Client: The target is the exodeoxyribonuclease 7 small subunit from Gemmatimonadaceae.

Target sequence: MTFETTLARLQEIVDELEHDELELDRALRLFEEGVAKLRDASSELARAEAQVKLLVEKTDGTFELPALDG

Starting minibinder: SFERRREHLERRLARLAVRLGKRFGRALGLEAPTSIEVRREGDRLIFTHRFADGAVIVVIADVRTVEFTVEITPSPDAQ

Structure prediction before any mutation:
Amino acid sequence: MTFETTLARLQEIVDELEHDELELDRALRLFEEGVAKLRDASSELARAEAQVKLLVEKTDGTFELPALDG
Amino acid sequence: SFERRREHLERRLARLAVRLGKRFGRALGLEAPTSIEVRREGDRLIFTHRFADGAVIVVIADVRTVEFTVEITPSPDAQ
């Protein structure tokens, strides 16, 4: 949920940055917001990946990772 | 999957890096780059923006820390 919400915000920021009429100052501010959202998403993904690797090691017979839909 | 989610994340990071280099070029009065090349060195994606007058703008994006560095090499005529 948090990861998917962060990706949606990132997509909006990327779409807005692709419009060439933005002034440099505003483009840099949007870029900084995008970087912050990327950092949030990267941290959440790394945490989830580590938790899944630990679960696979300790499960009582379930080796397939759940499919993550978004 | 984690691979798919990481791919999405890196694609967004790459788009931001490409846009940053283009915006710095416009701030310097340059038109769009003639080429943008990407190379990966460990945790870094390196985007080289080359311009018609010989100027080069390199954006380095660290995929682990999400840090961006911009290096600008002016055209030979501007040096």

Consultant: Every structure and every effect on binding here is computed, reflecting how a structure prediction model judges the interface, and none is measured.

Client: The first trial is F2V, in the binder's first helix. What happens?

Consultant: The starting design has no reliable placement on the target, so Phe2 has no contacts to describe. Predicted affinity is about the same with valine. The placement stays uncertain, and the start remains the parent, the design that the next mutation is made on.

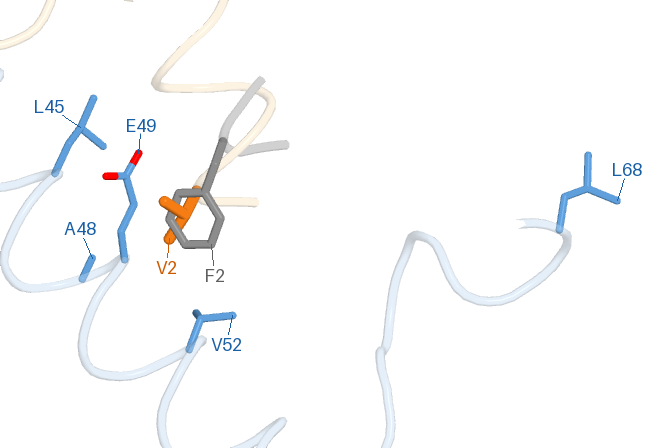
F2V, with the old side chain in gray, the new one in orange, and target residues including Leu45, Ala48 and Val52 in blue. These views use one predicted model apiece and draw its polar contacts as dashes; the text counts only contacts that most of the models share.

Client: What about H8V, further along that helix?

Consultant: The partners of His8 are equally uncertain. The calculation has no real preference here. Valine leaves the binding mode unresolved and is not kept.

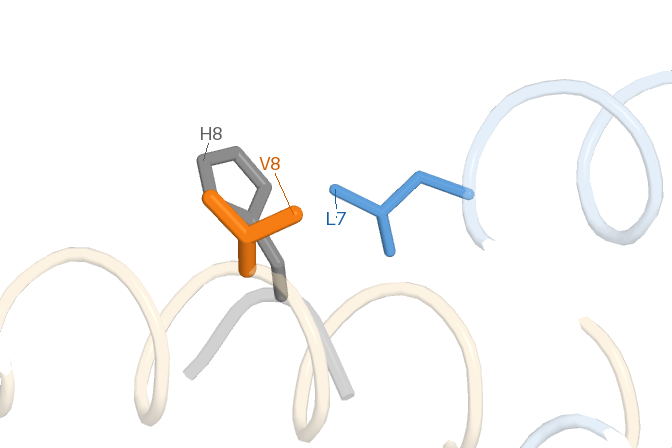
H8V beside target Leu7.

Client: And R12L, one turn on?

Consultant: Arg12 has no dependable contacts either. With leucine, predicted affinity is far higher, and this becomes the parent. The binder now takes a defined position, with Leu12 against target Leu10 and Gln11. A nonpolar side chain probably suits this patch, where burying a charge would be costly.

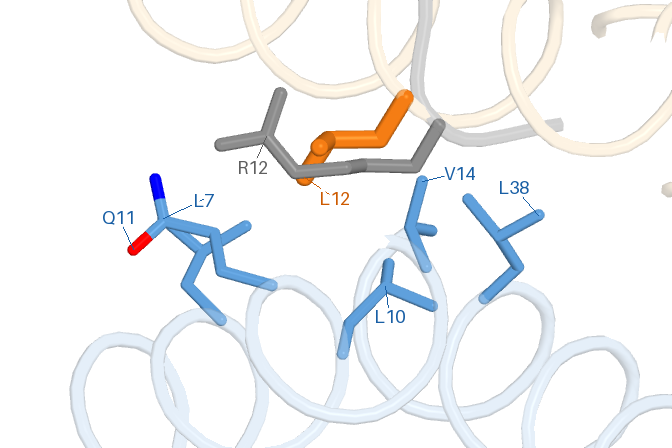
R12L with target Leu10, Gln11 and Val14.

Client: How does L9R fare?

Consultant: Binder Leu9 lies among target Phe3, Leu7, Ala41 and Ser42. Arginine is disfavored by the calculation. It still touches Ala41 and Ser42 and hydrogen bonds to the serine, but loses Phe3 and Leu7, while the binder's N-terminus loses contact with target Leu68 and Asp69. The hydrogen bond seems a poor exchange for nonpolar packing.

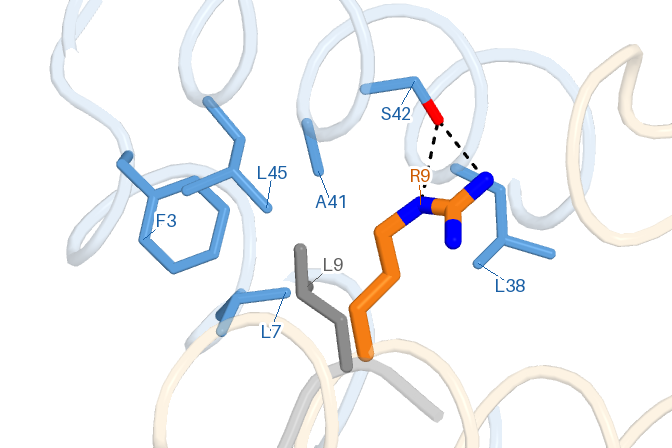
L9R among target Phe3, Leu7, Ala41 and Ser42.

Client: What does L12P do?

Consultant: It replaces the leucine that meets target Leu10 and Gln11. Predicted affinity is far lower, and the binder can no longer be placed with confidence. Proline lacks a backbone amide hydrogen, so it likely disturbs the helix as well as removing the leucine's contacts.

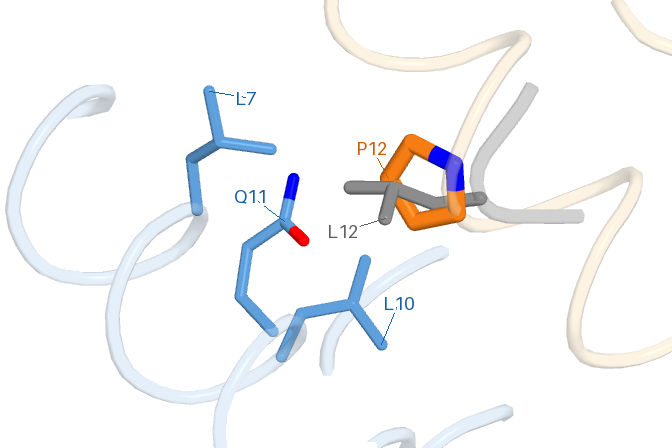
L12P near target Leu7, Leu10 and Gln11.

Client: And L12K at the same position?

Consultant: Again the parent has Leu12 against target Leu10 and Gln11. The calculation disfavors lysine, and the modelled complex becomes uncertain. Since arginine also does poorly here, the likely problem is charge at a site that prefers hydrocarbon. Leu12 stays.

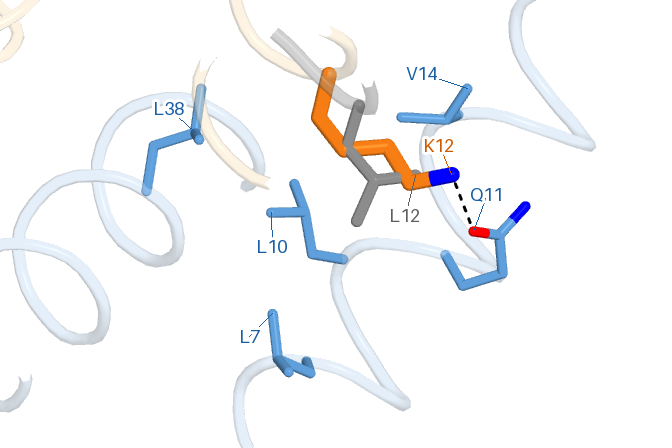
L12K with target Leu10, Gln11 and Val14.

Client: What about R23L, toward the other end of the helix?

Consultant: Arg23 rests against target Ala27. Leucine is strongly favored by the calculation, making R12L+R23L the parent. Leu23 keeps Ala27 and adds target Leu24 and Leu28, a nonpolar surface that plausibly suits it better than it suits arginine. Binder Arg26 also gains a hydrogen bond to the backbone of target Leu22. Some contacts lapse, including binder Leu9 with target Leu7 and binder Leu12 with target Gln11.

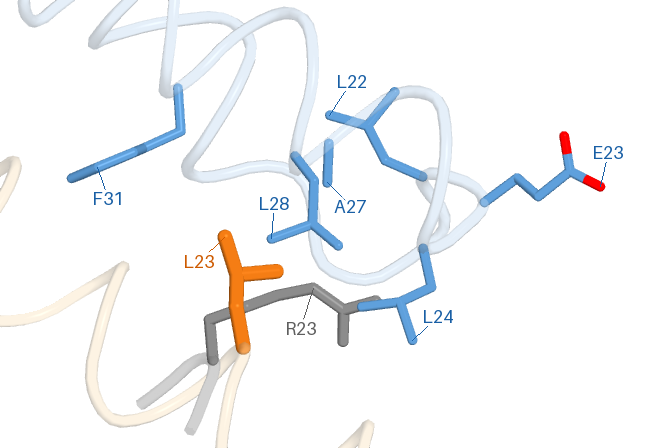
R23L with target Leu24, Ala27 and Leu28.

Client: How does L16K compare with that parent?

Consultant: Leu16 sits mid-helix, touching target Val14 and Phe31. Lysine gives a far lower predicted affinity. No trustworthy binding mode remains, presumably because the mutation puts a charge into the hydrophobic center of the interface.

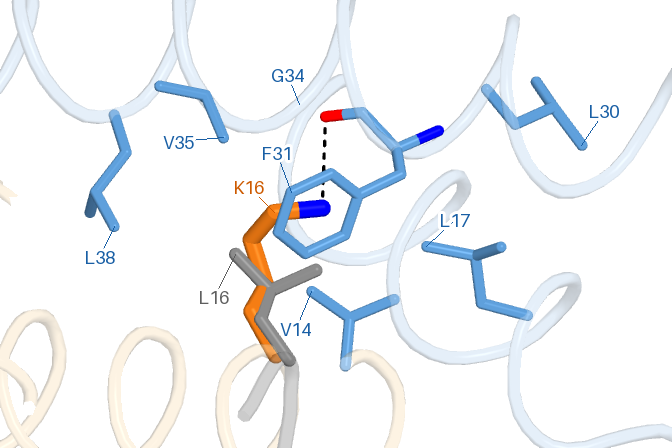
L16K amid target Val14, Phe31 and Leu38.

Client: What happens with R5I?

Consultant: Arg5, early in the helix, contacts target Phe3 and Leu45 and forms a salt bridge with target Glu4. Predicted affinity is essentially unchanged, so the parent stands. Ile5 retains Phe3 and Leu45 and reaches target Gly70. The salt bridge may be dispensable, or its loss offset by changes such as a restored hydrogen bond from the backbone of binder Ser1 to target Asp69.

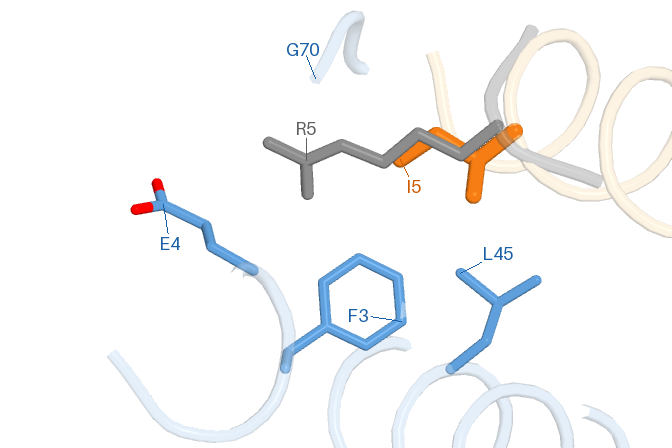
R5I with target Phe3, Glu4, Leu45 and Gly70.

Client: And R19N?

Consultant: Arg19, in the same helix, touches target Leu17 and Glu18, hydrogen bonds to the Leu17 backbone and pairs with the charge of target Asp20. The calculation rates asparagine about equally, and it is not kept. Asn19 retains only the packing against Leu17, which suggests that arginine's polar contacts bring little net benefit here.

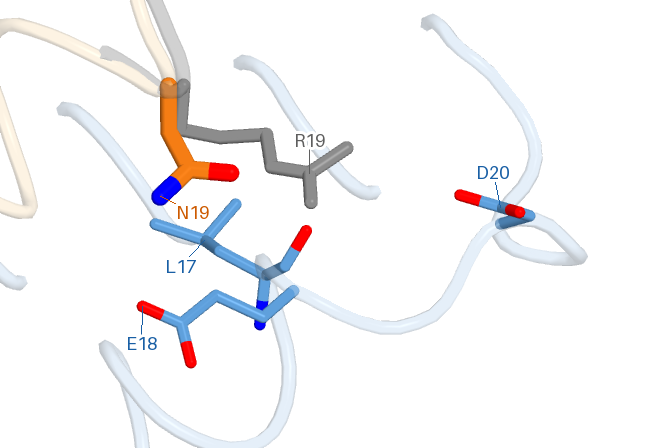
R19N beside target Leu17, Glu18 and Asp20.

Client: What about L20V next door?

Consultant: Leu20 leans on target Phe31. Predicted affinity is lower with valine. Val20 still reaches Phe31, but binder Leu12 loses touch with target Val14, while binder Arg26 gains a hydrogen bond to the backbone of target Asp20. Valine is shorter and less suited to helices, so it may alter how the helix seats.

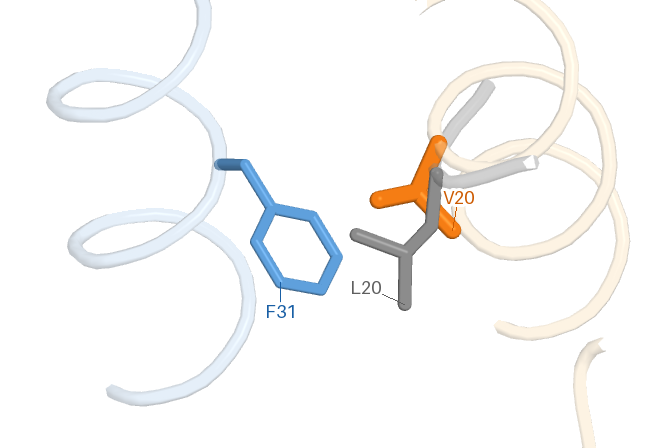
L20V beside target Phe31.

Client: How does R15Y turn out?

Consultant: Arg15 extends from the helix across target Val14 and forms salt bridges with target Asp15 and Glu18. This mutation is disfavored by the calculation. Tyr15 touches and hydrogen bonds to both Val14 and Glu18, but the salt bridges go, and binder Leu12 and Leu16 lose Val14. This acidic patch appears to prefer a positive charge, and the ring may also displace neighboring contacts.

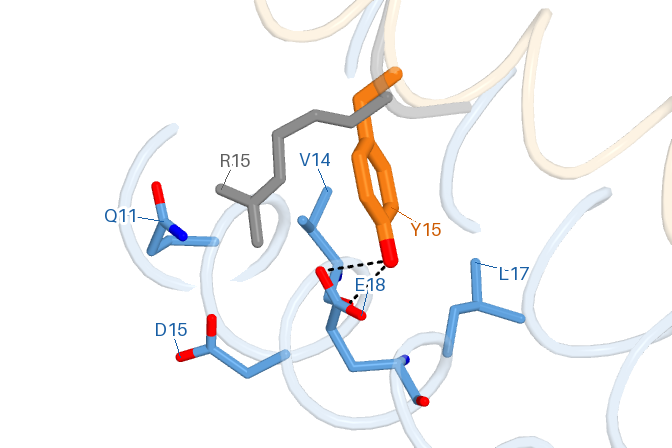
R15Y with target Val14, Asp15 and Glu18.

Client: Back at position 19, what does R19I do?

Consultant: The parent still has Arg19 engaging target Leu17, Glu18 and Asp20. Predicted affinity is higher with isoleucine, and R12L+R19I+R23L becomes the parent. Ile19 lies against Leu17 and Glu18 without the hydrogen bond or salt bridge, and target Phe31 now meets binder Leu23 instead of binder Phe68. Because asparagine makes no difference, the gain probably comes from adding nonpolar bulk rather than just removing the charge.

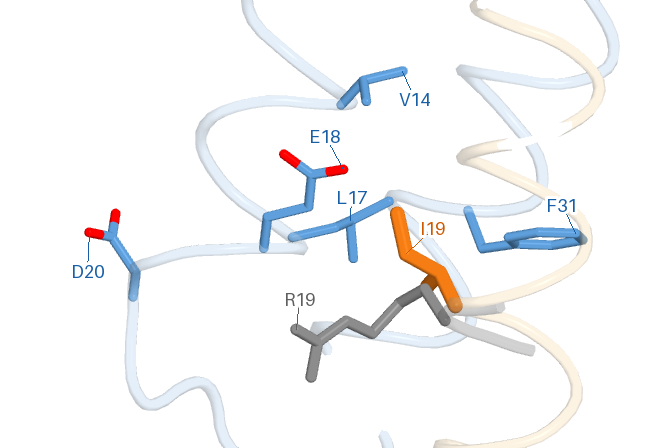
R19I with target Leu17, Glu18, Asp20 and Phe31.

Client: What is the result for L9P?

Consultant: In this parent, Leu9 nestles among target Phe3, Leu38, Ala41 and Ser42. The calculation heavily disfavors proline. Pro9 touches only target Leu45, binder Phe2 loses target Leu45 and Ala48, and binder Arg5 loses target Phe3. That pattern is consistent with distortion of the early part of the helix.

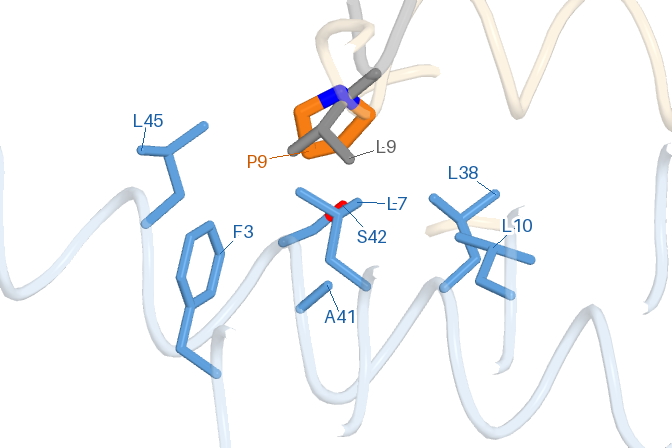
L9P among target Phe3, Leu38, Ala41, Ser42 and Leu45.

Client: And L9H?

Consultant: It replaces the same leucine, in the pocket of target Phe3, Leu38, Ala41 and Ser42. Predicted affinity comes out lower. His9 keeps all but Phe3 and hydrogen bonds to the Leu38 backbone, and the binder gains some contacts elsewhere. As with arginine, a polar side chain seems to fit this pocket less well than leucine, even when it finds a hydrogen bond.

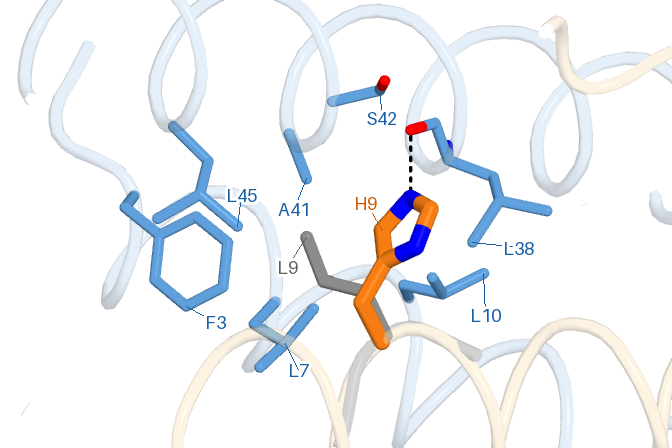
L9H among target Phe3, Leu38, Ala41 and Ser42.

Client: What about R26Y?

Consultant: Arg26, late in the helix, touches target Leu24 and hydrogen bonds to the backbone of the target's loop residue Leu22. Tyrosine is neither favored nor disfavored by the calculation, so arginine stays. Tyr26 keeps Leu24 and drops the hydrogen bond, while target Phe31 switches from binder Leu23 back to binder Phe68. That bond appears not to be essential.

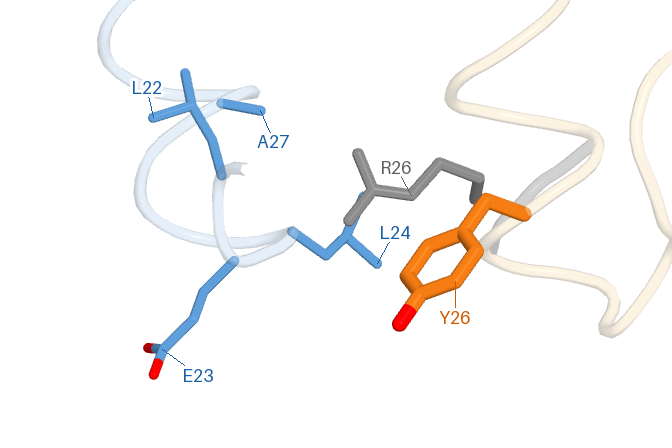
R26Y near target Leu22 and Leu24.

Client: How does R5L do?

Consultant: Arg5 still contacts target Phe3 and Leu45 and pairs with target Glu4. Predicted affinity stays about level, and the parent is retained. Leu5 holds Phe3 and Leu45 without the salt bridge. Binder Arg6 picks up target Leu45, while binder Leu9 loses target Phe3 and Ser42. Together with isoleucine, this suggests that several side chains can supply the packing here.

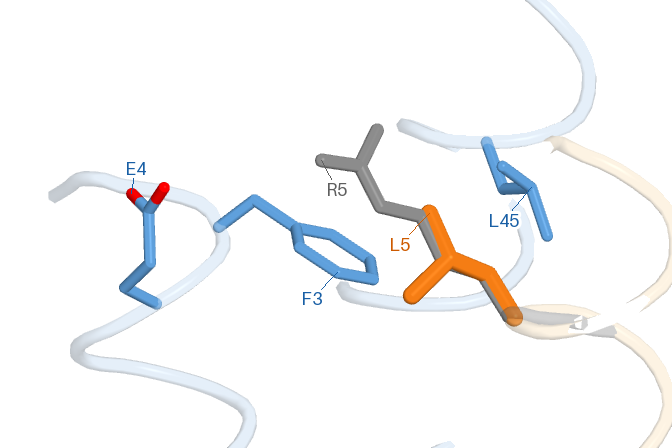
R5L with target Phe3, Glu4 and Leu45.

Client: Which design ranks best overall?

Consultant: R12L+R19I+R23L, with a far higher predicted affinity than the start and a confidently modelled interface.

Its sequence: SFERRREHLERLLARLAVILGKLFGRALGLEAPTSIEVRREGDRLIFTHRFADGAVIVVIADVRTVEFTVEITPSPDAQ

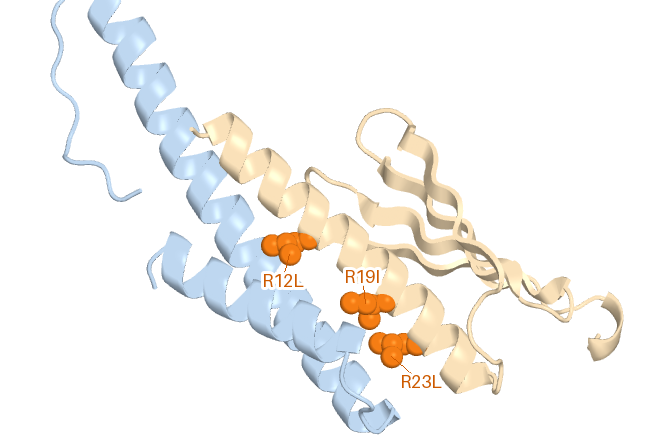
The whole final complex, with the target in pale blue, the binder in pale orange and the side chains of R12L+R19I+R23L as orange spheres.

Client: So what does this target want from a binder?

Consultant: The predictions favor an unbroken helix with a nonpolar stripe laid along the target's helices. Binder Leu9 fits against target Phe3, Leu38, Ala41 and Ser42, and binder Leu12 against target Leu10 and Val14. Binder Leu16 and Leu20 share target Phe31, binder Ile19 covers target Leu17, and binder Leu23 meets target Ala27, Leu28 and Phe31. Binder Phe2 and the strand residues Val66 and Phe68 add contacts, though these trials do not establish their worth.

Beside the stripe, the calculation prefers arginine to tyrosine at binder position 15, facing target Asp15 and Glu18, while binder positions 5 and 26 tolerate the replacements tried. It disfavors charged or polar residues at binder positions 9, 12 and 16, proline at 9 or 12, and the shorter valine at 20. Within the stripe, the predictions favor well-fitting hydrophobic side chains, even at the cost of a hydrogen bond or salt bridge.